Mutational analysis of an antibody Fv against a Lacticaseibacillus LexA family protein

The starting design is an antibody Fv that sits across a largely helical face of its target, a LexA family protein from Lacticaseibacillus. Every effect on binding described here rests on a computational score of a modelled structure, with nothing measured experimentally.

Target: MRMLTPKQWRDRYIKILTLIDQSLDYQGCPPTLDSMGDKLHLSKSSVQVALVHMRRNGLVNWDRNAPRSLWVTEKGVSLYEEALHD

Starting design: VH: QVQLVQSGAEVKKPGSSVKVSCKASGGSIKYYIVSWVRQAPGQGLEYLGYIVPAVDDTRYNQKFKGRVTITADKSTSTAYMELSSLRSEDTAVYYCARDGPSKRLSTPFGYWGQGTMVTVSS VL: DVVMTQSPLSLPVTLGQPASISCRSSQSLVNVYGINLLYWFQQRPGQSPRRLIYKASNRDSGVPDRFSGSGSGTDFTLKISRVEAEDVGVYYCMQTLQNPPTFGQGTKLEIK

In silico complex, binder last:
Amino acid sequence: MRMLTPKQWRDRYIKILTLIDQSLDYQGCPPTLDSMGDKLHLSKSSVQVALVHMRRNGLVNWDRNAPRSLWVTEKGVSLYEEALHD
Amino acid sequence: QVQLVQSGAEVKKPGSSVKVSCKASGGSIKYYIVSWVRQAPGQGLEYLGYIVPAVDDTRYNQKFKGRVTITADKSTSTAYMELSSLRSEDTAVYYCARDGPSKRLSTPFGYWGQGTMVTVSS
Amino acid sequence: DVVMTQSPLSLPVTLGQPASISCRSSQSLVNVYGINLLYWFQQRPGQSPRRLIYKASNRDSGVPDRFSGSGSGTDFTLKISRVEAEDVGVYYCMQTLQNPPTFGQGTKLEIK
């Protein structure tokens, strides 16, 4: 089974962080799993797996009791800022 | 600092198309929203649409549906806006703008190109 | 579309005096985090617009501290505490909460 490389995971994380930033700035709410899947050409389940992986790595979080509560942590902001300065 | 440099002024006939380029230097466009805005002579600002190059995501102002196409080339850090079926009321300065960094994430319309005058006349 | 209404549209000001520009939106600009998605731009004669204020009240880097933004919901204000000659131009508010982003009509600031 082929796993994504660290560079490939970083690229996916940054794309997801981009979509979150876009949705908060231009729609006023976090993006849906369906919308992220459509834009990334990934299944809804693959997006969910990526978000869980990002949460484990401290990049994003959410409240299970509040739908559409996804937010970017300070560590997530730092990763995104590094990519934006490249 | 990021600079957005746009292609030169154009004079077009009604019914034709125009494609304006917007090249970023000193920075990237890959993970940023790049937007297009126009300003008719003596008038205010009007939004056309955007692209997010990393995911090839576009969104357009429905006023221009079917006439505007926004694309990007990540390898050259260049965004493009093409407006078709030109009319005299499309005469305007066309600006590109890239979202800019903030204390948390990027924020809308942080850097602007110098503008490209498009004149549509018979 | 969200309608953004500025007043006044023409603002003659004496050098060194304060200036105040109002921007009203046809609906609330608050996102789910309580942040107002309202922006202010300055366009000097013959130049591209320049962002001054983001998210209602945050000054961009390099913007003099005589510029301040305030307000929430549907009512927003840009203030210049002491107008200088280089402040001549047109000021626009803009919202990004709803597609398409929309601008106010502009306020032309002139030195009288």

Numbering is sequential along each chain. H: and L: mark the binder's heavy and light chains, and target residues carry no prefix. Tyr26 lies among H:Ile33, H:Pro108, L:Thr96 and L:Pro101 and hydrogen-bonds to H:Asp99. CDR-H3 also meets Asp21 and Asp25, while CDR-L1 follows the loop at Gly28. Salt bridges join H:Lys30 to Asp11, H:Asp57 to Lys39, H:Arg104 to Glu74 and L:Lys55 to Asp25.

Design 1. L:p.Asn31Thr leaves predicted affinity essentially unchanged. Threonine rests on Gly28 as asparagine does in this CDR-L1 position. L:Val32 loses its contacts with Gly28 and Cys29, and H:Arg59 leaves Gln27, but a new hydrogen bond from L:Tyr33 to the Arg68 backbone may compensate. The starting design remains the parent sequence.

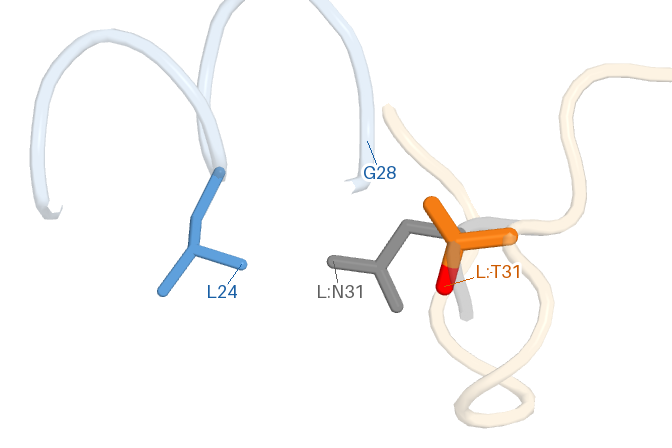
L:p.Asn31Thr beside Leu24 and Gly28, with the old side chain gray, the new one orange and target residues blue. Only one of the repeated predictions is pictured each time, with dashes for its possible hydrogen bonds; the text follows the consensus of the predictions, so the two can differ.

Design 2. H:p.Ser35Tyr is predicted to bind worse and is discarded. The CDR-H1 serine only grazes Tyr26. Tyrosine packs against it, but Tyr26 loses its contact with H:Ile33 and its hydrogen bond to H:Asp99, suggesting that the added ring crowds the pocket.

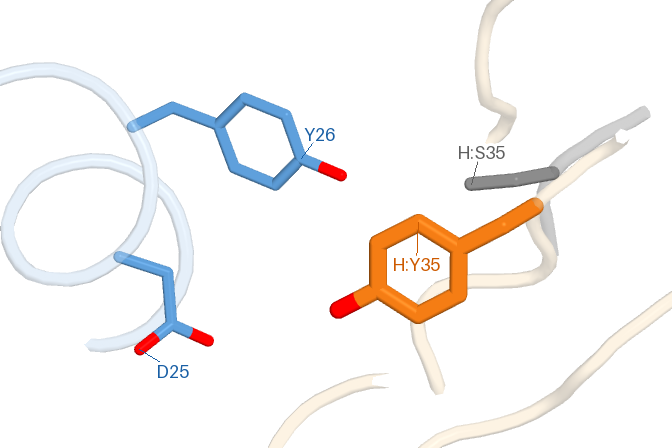
H:p.Ser35Tyr with Asp25 and Tyr26.

Design 3. With H:p.Leu105Gly/L:p.Asn31Asp, predicted affinity increases, and both mutations enter the parent sequence. In CDR-H3, glycine gives up leucine's packing against Asp21, Val77 and Tyr80, and H:Ser106 loses its hydrogen bond to Asp21. L:Asp31 still lies against Gly28. These contacts do not explain the gain. Glycine may relax the loop, but neither mutation is tested alone.

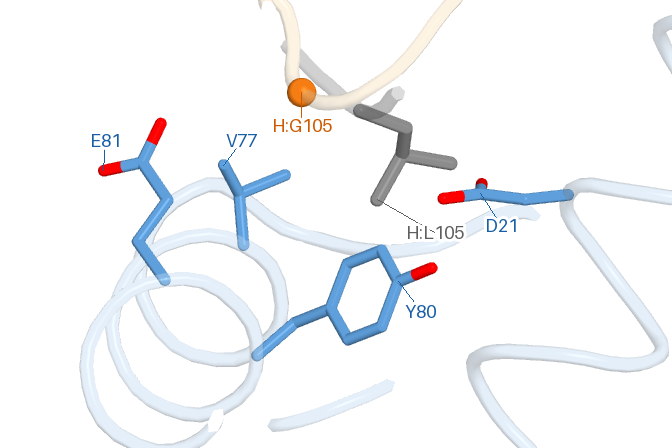
H:p.Leu105Gly among Asp21, Val77, Tyr80 and Glu81.

Design 4. L:p.Asp31Leu is expected to reduce affinity sharply and is not retained. Leucine still touches Gly28, but L:Val32 loses its backbone hydrogen bond to Gly28 and its contact with Cys29, and L:Tyr33 leaves Leu24. Design 1 tolerates the same L:Val32 losses, so the likelier causes are the lost Leu24 contact or a larger nonpolar group at a site suited to short polar ones.

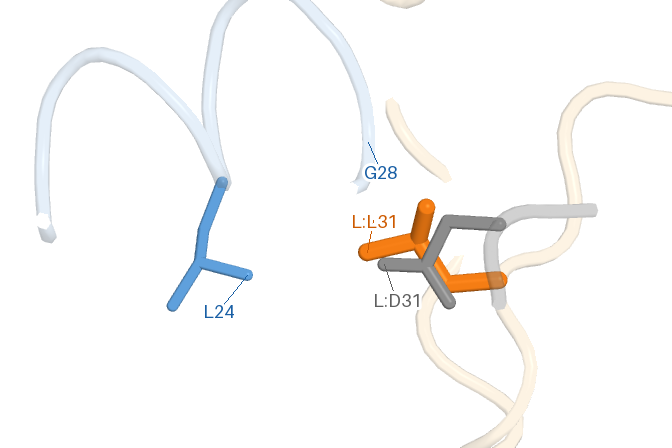
L:p.Asp31Leu near Leu24 and Gly28.

Design 5. L:p.Pro101Phe is far inferior by the score, and proline stays. This CDR-L3 proline lies against Tyr26, whereas the mutant cannot be placed reliably on the target. Phenylalanine may be too bulky, or the loop may need proline's rigidity.

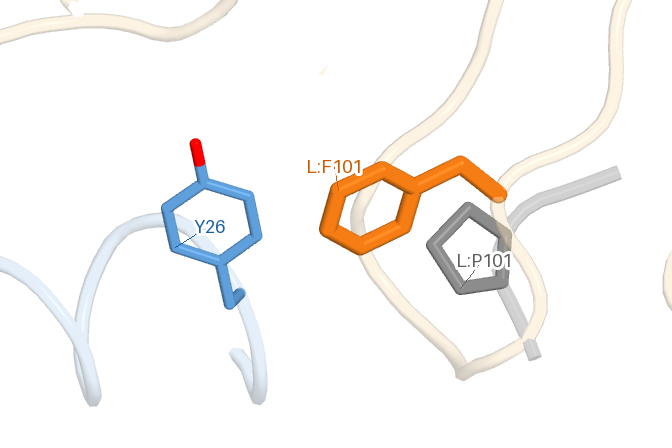
L:p.Pro101Phe with Tyr26.

Design 6. H:p.Ser106Thr is predicted to be advantageous and is carried forward. Serine only brushes Asp21, Asp25 and Tyr80. Threonine hydrogen-bonds to both aspartates, adds a bond from its backbone to Asp21 and packs against Leu84. Its methyl group plausibly supplies that packing while orienting the hydroxyl toward the carboxylates. H:Arg104 also gains a bond to the Val72 backbone, although the H:Lys30 salt bridge and the H:Tyr31 backbone bond to Tyr80 disappear.

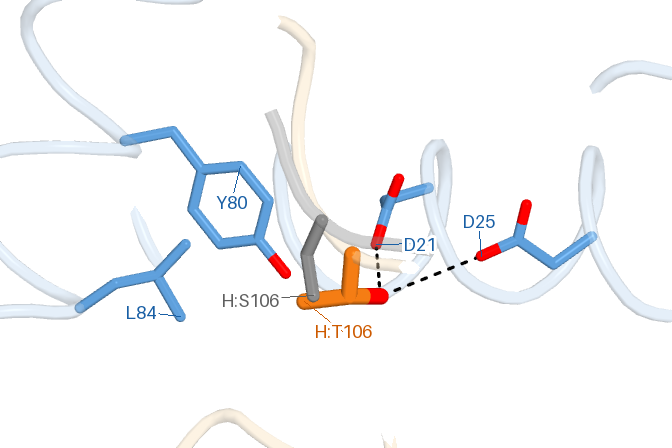
H:p.Ser106Thr among Asp21, Asp25, Tyr80 and Leu84.

Design 7. H:p.Ile33Ala is expected to enhance affinity and joins the parent sequence. Isoleucine contacts Gln22 and Tyr26 from CDR-H1, while alanine keeps only Tyr26. H:Val55 now reaches Leu19, and H:Arg59 bonds to the Tyr26 backbone. The smaller side chain may let CDR-H2 settle closer, outweighing the loss of the H:Tyr50 bond to Gln22 and of L:Pro101 packing against Tyr26.

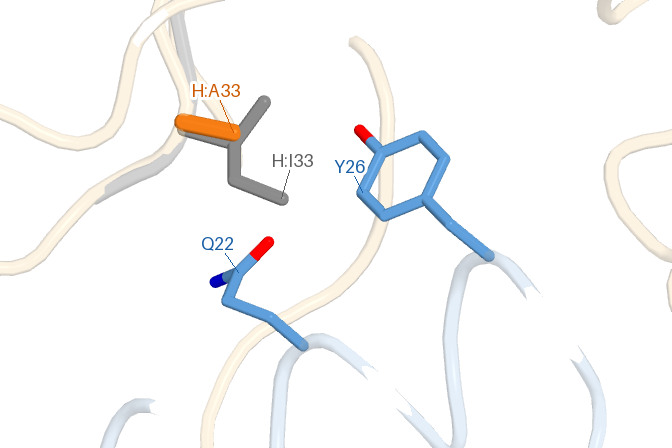
H:p.Ile33Ala beside Gln22 and Tyr26.

Design 8. L:p.Leu97Lys is predicted to be tolerated, without benefit. Leucine in CDR-L3 skims Tyr26, Gln27 and Gly28. Lysine packs against Gly28, and L:Pro101 regains Tyr26, but these additions apparently count for little. The parent sequence stands.

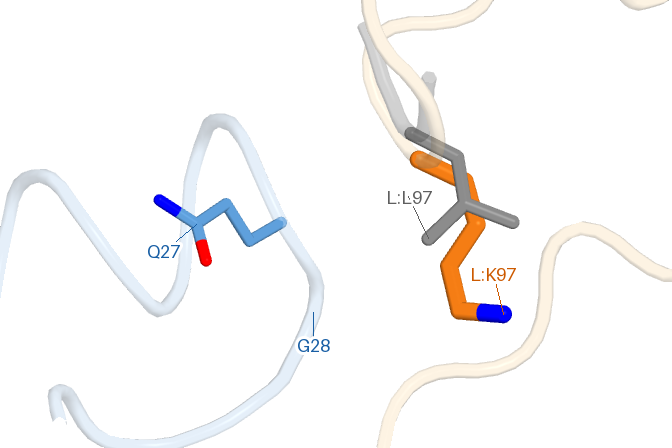
L:p.Leu97Lys near Gln27 and Gly28.

Design 9. H:p.Ser28Lys is equivalent to the parent sequence by the score and is not adopted. Serine makes no lasting contact, whereas lysine bonds to the His85 backbone and, through its own backbone, to Asp86. Such bonds at the target's C terminus are probably too exposed to water to add much.

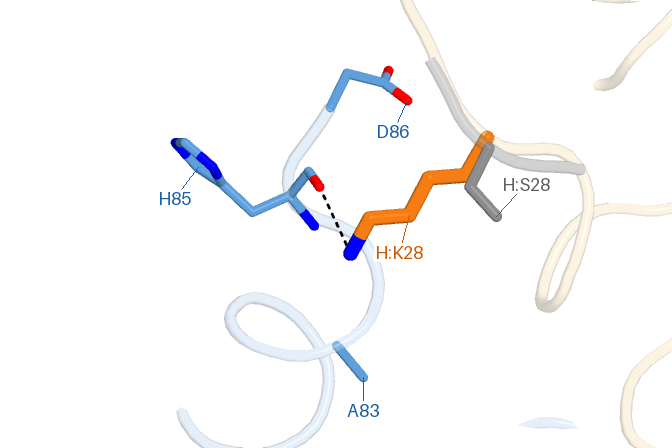
H:p.Ser28Lys with Ala83, His85 and Asp86.

Design 10. With H:p.Tyr32Glu/L:p.Leu97Val, predicted affinity decreases greatly, and both are dropped. Glutamate keeps tyrosine's contact with Leu84 and bonds to Tyr80, while valine remains as marginal as leucine. However, H:Thr106 loses its bonds to Asp21, and H:Asp99 shifts from packing against Tyr26 to lie near Asp21. Extra negative charge may disturb the fit to this acidic surface, although the two mutations are not separated.

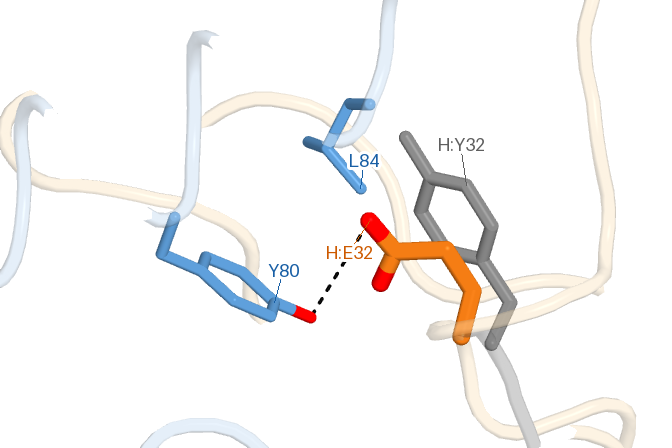
H:p.Tyr32Glu beside Tyr80 and Leu84.

Design 11. H:p.Thr106His/L:p.Thr96Phe is predicted to be severely damaging and is rejected. In the parent sequence, H:Thr106 bonds to Asp21 and Asp25, while L:Thr96 bonds to the Asp25 backbone and touches Tyr26. The mutant yields no dependable binding geometry. Rings may not fit where these compact hydroxyl groups sit, but either mutation could be responsible.

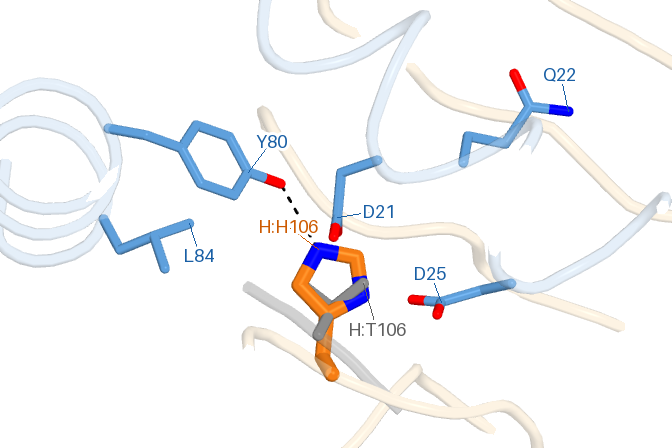
H:p.Thr106His among Asp21, Gln22, Asp25, Tyr80 and Leu84.

Design 12. H:p.Tyr31Asn/H:p.Ala33Thr is predicted to bind about as well as the parent sequence, which is kept. Asparagine trades packing against Ile14 and Ala83 for a backbone bond to Tyr80, and threonine touches Tyr26 as alanine does. H:Tyr50 moves from Tyr26 to Gln22, H:Arg59 loses Tyr26 and H:Arg104 leaves Val77. Gains and losses appear to balance.

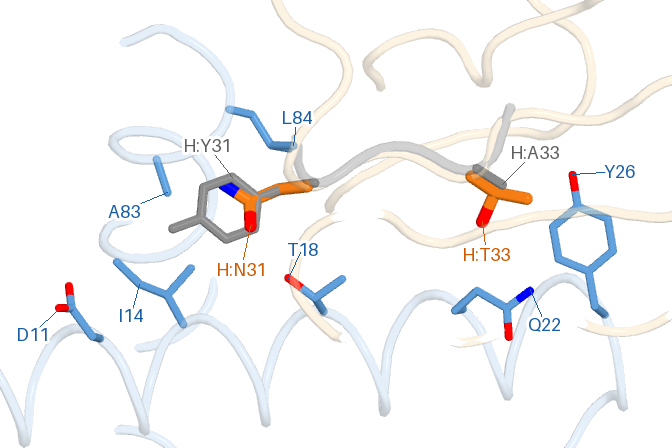
H:p.Tyr31Asn/H:p.Ala33Thr with target residues including Ile14, Gln22, Tyr26 and Ala83.

Design 13. H:p.Arg59Tyr has little effect on predicted affinity and is not kept. Arginine's bond from CDR-H2 to the Tyr26 backbone disappears, and tyrosine finds no stable partner. Tyr26 loses H:Ala33 and H:Tyr50 but regains L:Pro101, suggesting some freedom in how its ring is enclosed.

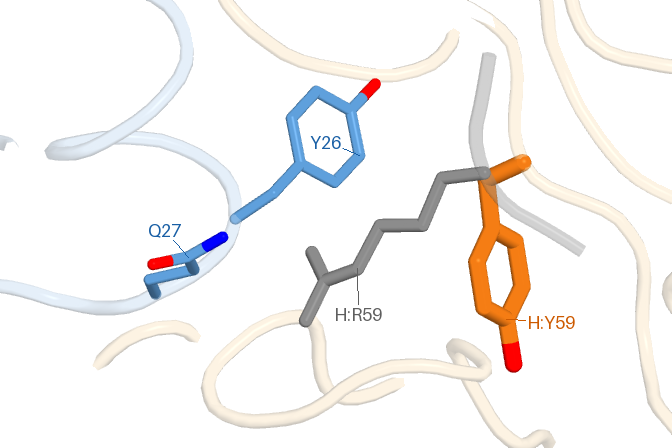
H:p.Arg59Tyr near Tyr26 and Gln27.

Design 14. L:p.Thr96Lys is predicted to bind much worse, so threonine remains. Lysine preserves packing against Tyr26 but hydrogen-bonds to that residue instead of the Asp25 backbone. Both H:Asp99 and H:Arg59 lose their hold on Tyr26. Despite the acidic surroundings, a long cationic side chain in this part of CDR-L3 seems to disrupt the pocket.

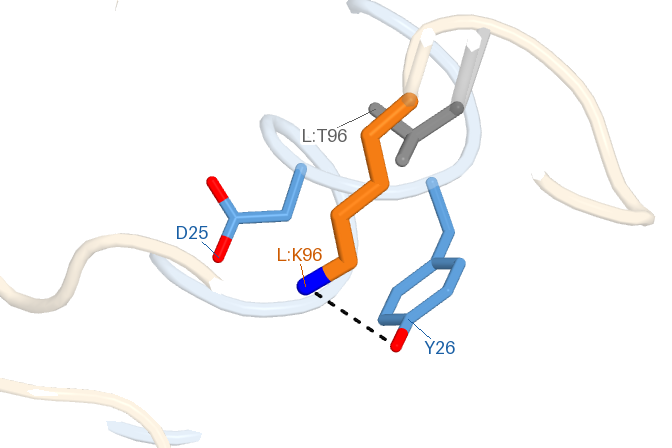
L:p.Thr96Lys beside Asp25 and Tyr26.

Design 15. H:p.Ser28Lys/H:p.Ser35Asn is predicted to be neutral, leaving the parent sequence in place. Lysine again reaches the C terminus, here bonding to the Ala83 backbone and to Asp86. Asparagine turns serine's faint contact with Tyr26 into a hydrogen bond. Unlike tyrosine in design 2, it displaces no contacts, presumably because it is smaller.

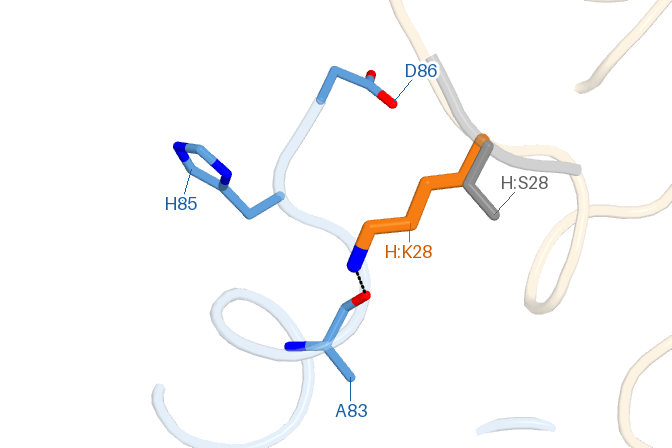
H:p.Ser28Lys in design 15, with Ala83, His85 and Asp86.

Design 16. H:p.Tyr31Ser/H:p.Asp99Ser is inferior by the score and is discarded. H:Ser31 lacks tyrosine's packing against Ile14 and Ala83. H:Ser99 removes a negative charge near Asp25 but forfeits the hydrogen bond and packing with Tyr26. H:Ala33 also loses Tyr26, and H:Thr106 its bond to Asp25. Since design 12 tolerates replacement of H:Tyr31, loss of the aspartate is the likelier cause, though it is not isolated.

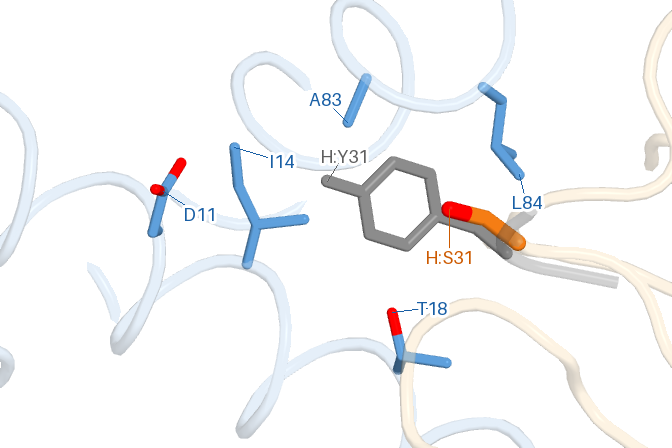
H:p.Tyr31Ser among Asp11, Ile14, Thr18, Ala83 and Leu84.

The best overall is design 7, carrying H:p.Ile33Ala/H:p.Leu105Gly/H:p.Ser106Thr/L:p.Asn31Asp. It is far superior to the starting design by the score, and its interface is predicted with confidence.

Final design: VH: QVQLVQSGAEVKKPGSSVKVSCKASGGSIKYYAVSWVRQAPGQGLEYLGYIVPAVDDTRYNQKFKGRVTITADKSTSTAYMELSSLRSEDTAVYYCARDGPSKRGTTPFGYWGQGTMVTVSS VL: DVVMTQSPLSLPVTLGQPASISCRSSQSLVDVYGINLLYWFQQRPGQSPRRLIYKASNRDSGVPDRFSGSGSGTDFTLKISRVEAEDVGVYYCMQTLQNPPTFGQGTKLEIK

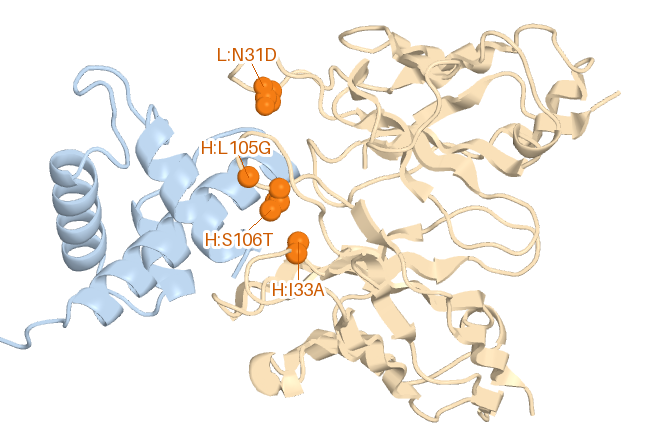
The final complex, with the target pale blue, the binder pale orange and side chains that differ from the start as orange spheres.

The predictions favor a binder organized around Asp21, Asp25 and Tyr26. Threonine suits both H:106, where it bonds to the two carboxylates, and L:96, where it bonds to the Asp25 backbone. Tyr26 is held by a small residue at H:33 together with H:Tyr50, H:Pro108 and H:Asp99, whose hydrogen bond appears worth the nearby like charge. The models also favor proline at L:101 and a short polar residue at L:31 against Gly28, with aspartate there advantageous in combination with glycine at H:105. H:Asp57 and H:Arg104 supply flanking salt bridges to Lys39 and Glu74.

The predictions disfavor bulky side chains around Tyr26 at H:35, L:96 and L:101, as well as leucine at L:31. Paired mutations argue less firmly against glutamate at H:32 and histidine at H:106. Added contacts from H:28 or L:97 bring no predicted gain, so a close fit at the center appears to matter more than extending the rim.